Scientist: How does a small helical binder grip a surface where nonpolar side chains lie among charges and exposed backbone? The target is a phage tail assembly protein from Zavarzinia, possibly just one domain of it.

Target sequence: MEISFSEKPRFKAPVKVMRPNDSGGFTTEKFTAHFYVIDHEEQKALRDGAVDPDKEVLRAALCGWDGITEAETKQELGYTDARRDALLNVPYIAIGLAQAYFPSLSNGTTRRKN

Starting minibinder: SEIIRYFMQYLINFIGLSPDQLRRAQRLAEVEEPDEATYREAAELLAEVAREHPGNDELRYMARMMQQQLERFQREQRRRRGGGGPRPR

Colleague: It has to cover the greasy parts without stranding polar groups. Here the binder's first and fourth helices lie against target strand residues such as M18 and F26, and a target helix bearing I95 and Q99. All the structures and effects we discuss are computed predictions for the interface, not measurements.

Scientist: Take I15T/M62A in the binder. I15, in helix 1, has no steady partner, while M62, in helix 4, rests on target I95.

Colleague: The mutant is favored by the calculation and becomes the reference, the design we build on and compare against. T15 grazes target R47, and A62 only brushes I95. Binder N13 gains target P103, while binder F14 leaves target A98 and F102. The end of helix 1 may settle differently, but this pair alone cannot assign the credit.

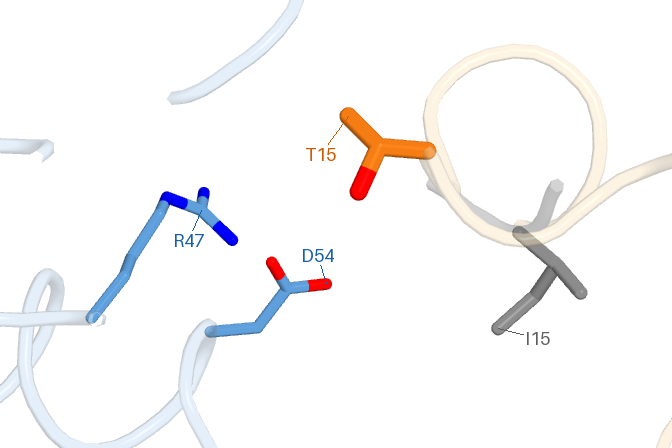
I15T near target R47 and D54, with the old side chain gray, the new one orange and target residues blue. Dashes in these pictures mark polar contacts in a single prediction; a bond that most other predictions lack is treated as absent in the text.

Scientist: What about I3V? Binder I3, early in helix 1, touches target M18 and F26.

Colleague: The prediction is about level, so the reference stays. V3 keeps F26 but loses M18, and binder F7 now reaches F26 too, perhaps compensating for the shorter side chain.

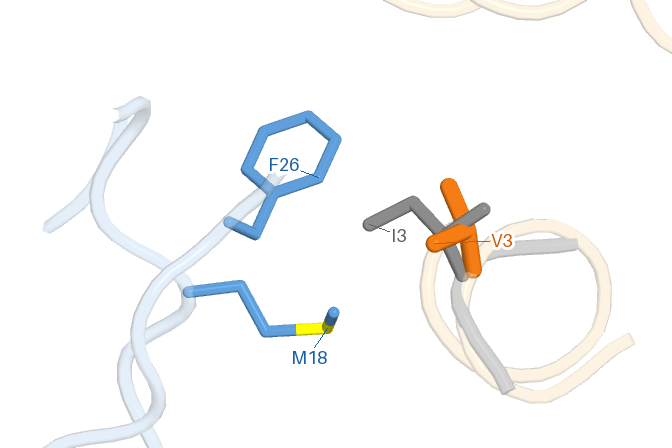
I3V beside target M18 and F26.

Scientist: And G55R? That binder loop glycine just skims target D52.

Colleague: The calculation is indifferent, and G55 stays. The arginine lies against target V51 without forming a salt bridge to D52, so its charge apparently buys little.

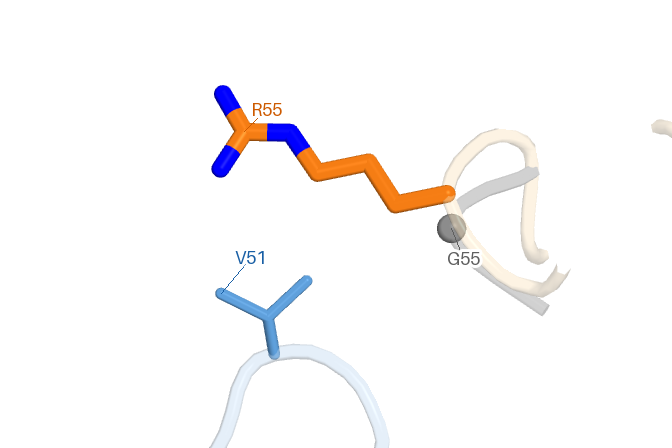
G55R with target V51.

Scientist: Consider Y10E/N13L in helix 1. Binder Y10 covers target I95, A98 and Q99, and N13 meets target P103.

Colleague: That is a far poorer predicted binder, and it is dropped. E10 retains only I95, although L13 touches Q99 and P103. Trading a broad ring for a carboxylate beside nonpolar surface is probably costly, but the leucine could share the blame.

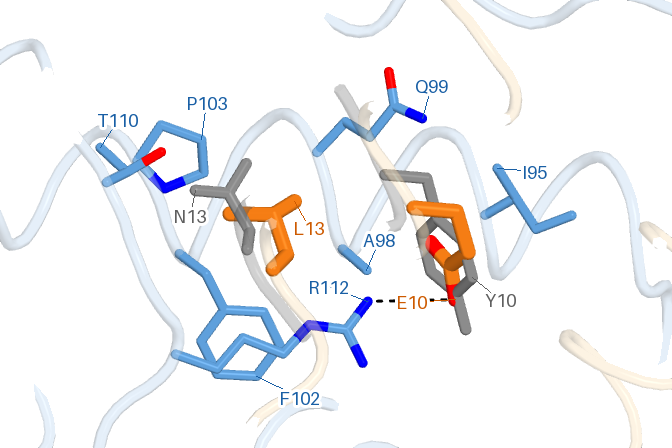
Y10E/N13L with target residues including I95, A98, Q99 and P103.

Scientist: How about E58Q in helix 4? Binder E58 forms a salt bridge with target K55, sits near target D52, and contacts A94 and I95.

Colleague: This gives a better predicted binder, our new reference. Q58 hydrogen-bonds to both D52 and K55 and keeps the nonpolar contacts. The neutral amide likely removes repulsion from D52, which seems to outweigh losing the salt bridge.

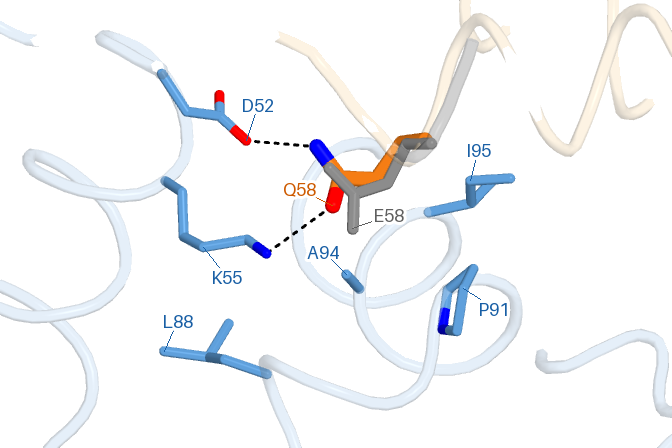
E58Q among target D52, K55, A94 and I95.

Scientist: Now Y10N/F14W. Binder Y10 lies over target I95, A98 and Q99, and F14, a turn along, currently touches target D54.

Colleague: The calculation strongly disfavors it, so we keep the reference. The binder adopts a different pose, where neither new residue has a steady partner. Losing the tyrosine ring, adding tryptophan's bulk, or both could be responsible.

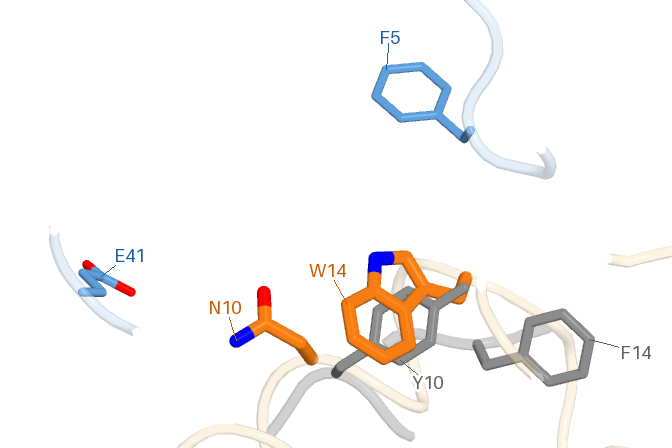
Y10N/F14W, with the reference overlaid on the mutant's pose and target F5 and E41 drawn.

Scientist: What does G16P do? Binder G16, in the loop after helix 1, makes no lasting target contact.

Colleague: Predicted binding is much poorer, and glycine stays. Proline makes no contact either, but binder Y6 loses target Q99, N13 loses target P103, and Q58 loses its hydrogen bond to target D52. Proline's restricted backbone may distort the turn and shift the helix.

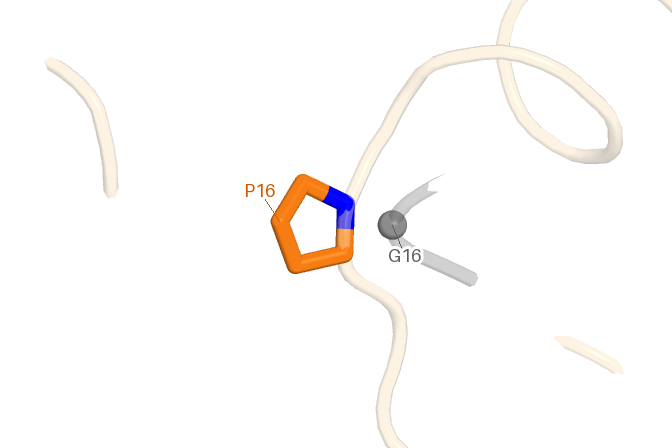
G16P, with no target residue close enough to be drawn.

Scientist: And Q69H? Binder Q69, in helix 4, hydrogen-bonds to the backbone of target G24 and leans on F26.

Colleague: It is heavily disfavored by the calculation and set aside. Histidine still meets F26, but the hydrogen bond is gone. Glutamine's flexible amide presumably reaches that backbone in a way the ring cannot.

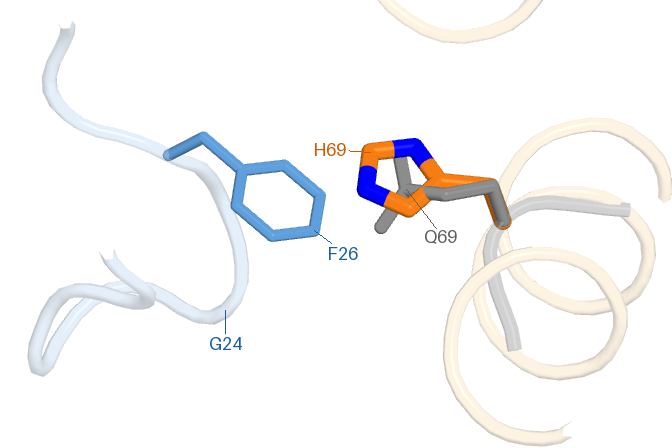
Q69H beside target G24 and F26.

Scientist: Suppose we restore the original residue with T15I. Binder T15 only grazes target R47.

Colleague: The result is a far poorer predicted binder, so T15 remains. I15 finds no steady partner. Binder F14 moves onto target A98, Q99 and F102, while the N13 contact with target P103 and the Q58 bond to target D52 vanish. The effect looks indirect, perhaps acting through how F14 sits.

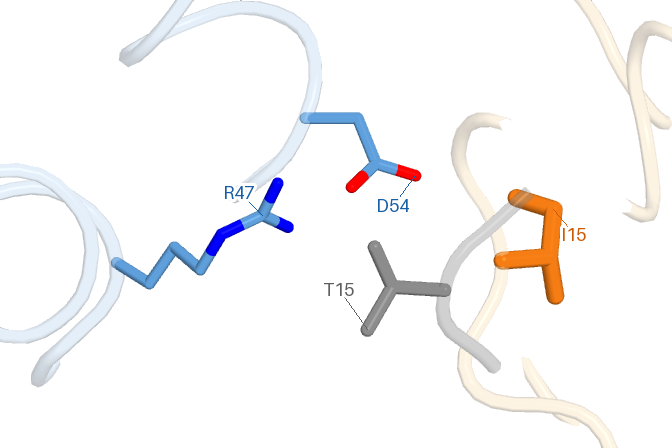
T15I near target R47 and D54.

Scientist: Then what of F14V/T15I? In the reference, binder F14 touches target D54 and T15 brushes target R47.

Colleague: This pair is favored by the calculation and becomes the reference. V14 nestles against target A98, Q99, F102 and P103, while I15 only skims D54. Since T15I alone is strongly disfavored, F14V makes the difference in this background. Compact valine probably fits that patch without the displacement a phenyl ring requires.

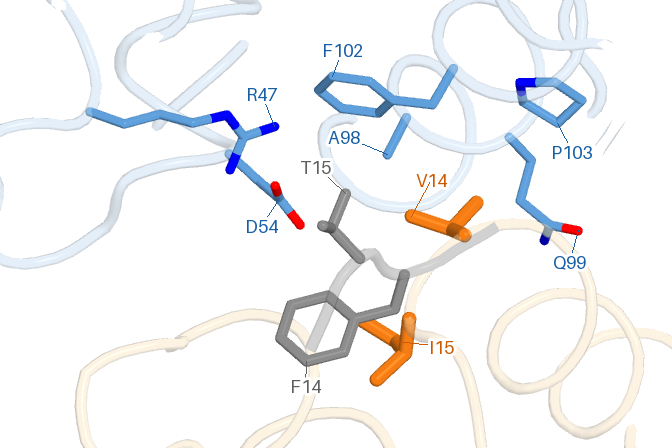
F14V/T15I with target R47, D54, A98, Q99, F102 and P103.

Scientist: What happens with R72A? Binder R72, in helix 4, hydrogen-bonds to the backbone of target S23 and G24.

Colleague: The prediction hardly moves, and the reference stands. Alanine has no steady contact, so those bonds seem to add little, perhaps because water serves as well at this edge.

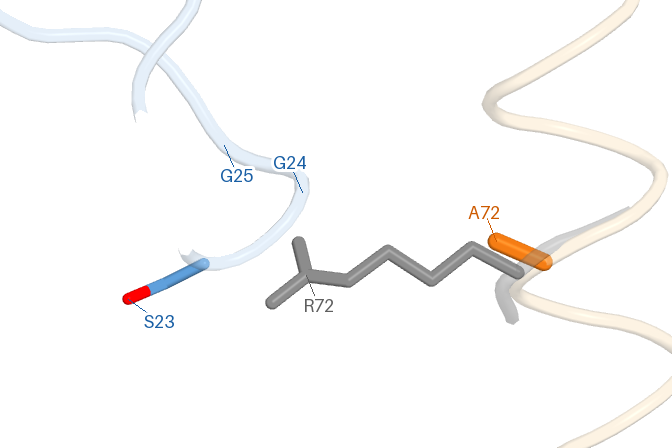
R72A beside target S23, G24 and G25.

Scientist: And Q9D/R72K? Binder Q9, in helix 1, has slight contact with target Q99, and R72 has those backbone bonds.

Colleague: It is neither favored nor disfavored, and isn't carried forward. D9 forms a salt bridge with target R112, while K72 touches target G24 without the hydrogen bonds. Both changes may be minor, or they may cancel.

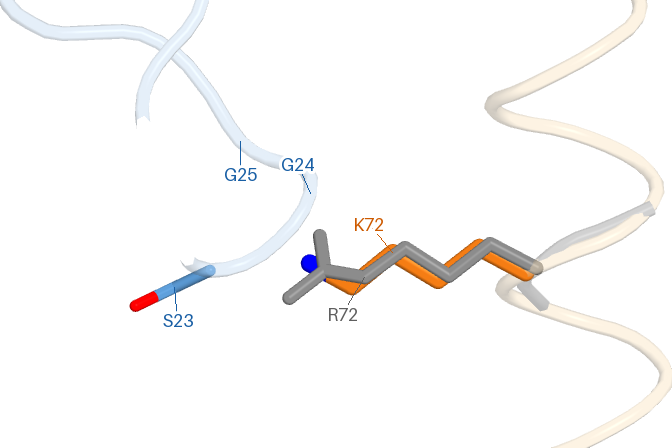
R72K beside target S23, G24 and G25.

Scientist: Consider Q58S. Binder Q58 now hydrogen-bonds to target D52 and contacts A94 and I95.

Colleague: Predicted binding is about the same, so Q58 stays. Serine keeps only I95, and binder D57 is no longer close to the like charge of D52. This suggests that avoiding a negative charge at 58 matters more than the amide's hydrogen bond.

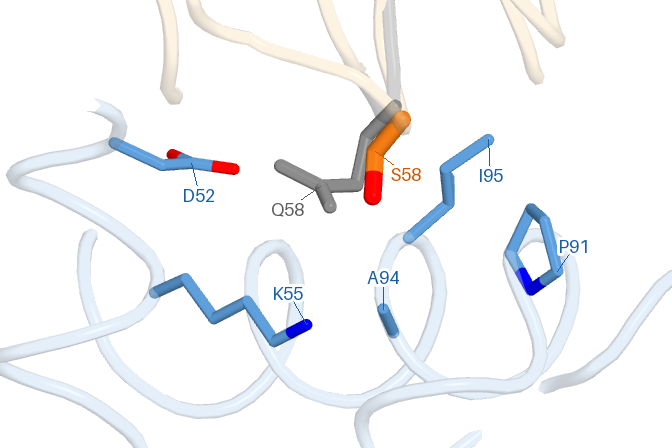
Q58S among target D52, K55, A94 and I95.

Scientist: How does Y10S/I15R fare? Binder Y10 rests on target I95 and Q99, with a backbone hydrogen bond to Q99, and I15 skims target D54.

Colleague: The calculation disfavors it sharply, and the reference holds. No reliable binding arrangement emerges, so there are no new contacts to interpret. Losing the ring is a plausible cause, though the arginine may contribute.

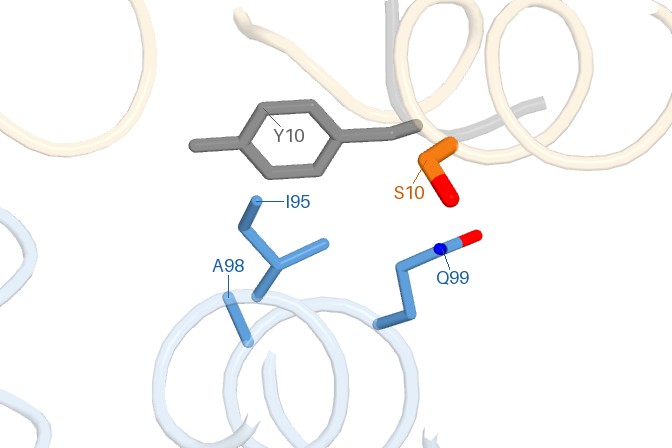
Y10S, with the mutant overlaid on the reference's pose beside target I95, A98 and Q99.

Scientist: What about Y10R/Y61L? Binder Y10 has those same contacts, and Y61, in helix 4, covers target P91, Y92 and I95.

Colleague: We get a much poorer predicted binder and discard it. The binder docks differently, with R10 forming a salt bridge to target D39 and L61 against target K8 and Y36. Both rings around I95 go at once, which likely undermines the original site, but their shares can't be separated.

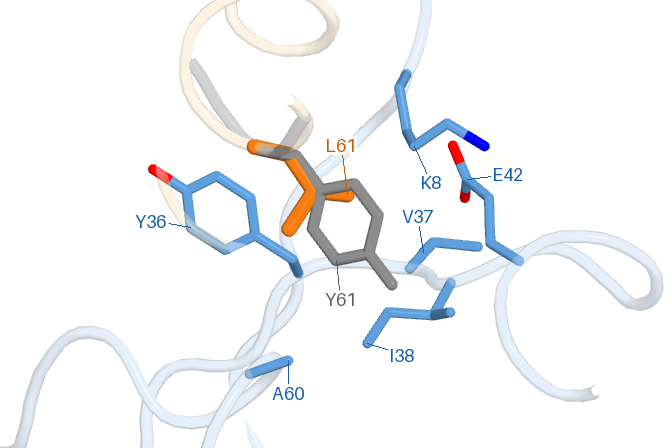
Y61L, with the reference overlaid on the mutant's pose near target K8 and Y36.

Scientist: And E2V/R72Y? Binder E2, in helix 1, forms a salt bridge with target K16, hydrogen-bonds to T28 and touches M18. Binder R72 bonds to the backbone of target S23 and G24.

Colleague: This is strongly disfavored by the calculation and not kept. The complex has no dependable pose. Because position 72 tolerates alanine, I suspect the loss of E2's polar bonds, although a bulky tyrosine could also interfere.

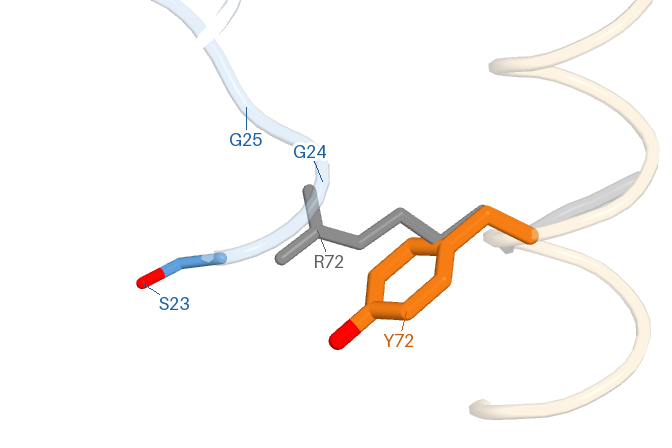
R72Y, with the mutant overlaid on the reference's pose beside target S23, G24 and G25.

Scientist: Which design comes out best overall?

Colleague: The one carrying F14V/E58Q/M62A, with position 15 back at isoleucine. It is a far better predicted binder than the start, and its modelled interface is confident.

Final sequence: SEIIRYFMQYLINVIGLSPDQLRRAQRLAEVEEPDEATYREAAELLAEVAREHPGNDQLRYAARMMQQQLERFQREQRRRRGGGGPRPR

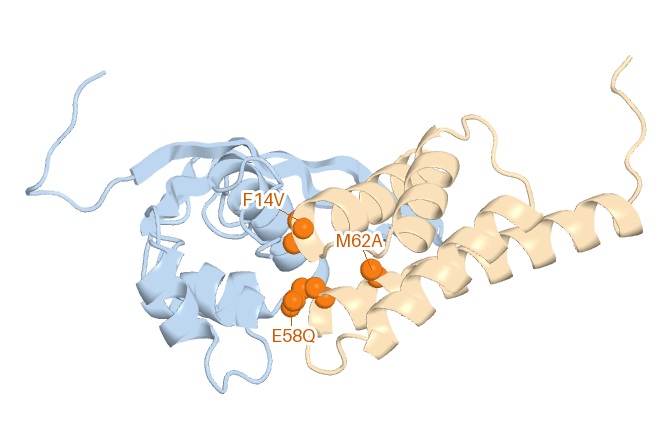
The final complex, with the target pale blue, the binder pale orange and side chains that differ from the start as orange spheres.

Scientist: So what does this target want from a binder?

Colleague: The predictions favor nonpolar coverage bordered by well-placed polar groups. Binder Y6, Y10 and Y61 surround target I95, while binder I3 and M65 cover target F26, though Y6 and M65 are never varied. Position 14 suits a compact hydrophobic residue against target A98, F102 and P103. Position 58 suits a neutral polar one near target D52. Keep binder Q69 for the backbone of target G24, and probably E2 for target K16. Binder positions 3, 55 and 72 allow some latitude.

The calculations argue against an acid at binder position 58, proline at 16, histidine at 69, and I15 alongside F14. Be wary of replacing Y10 too: every mutant lacking it is a far poorer predicted binder, although each carries a second substitution.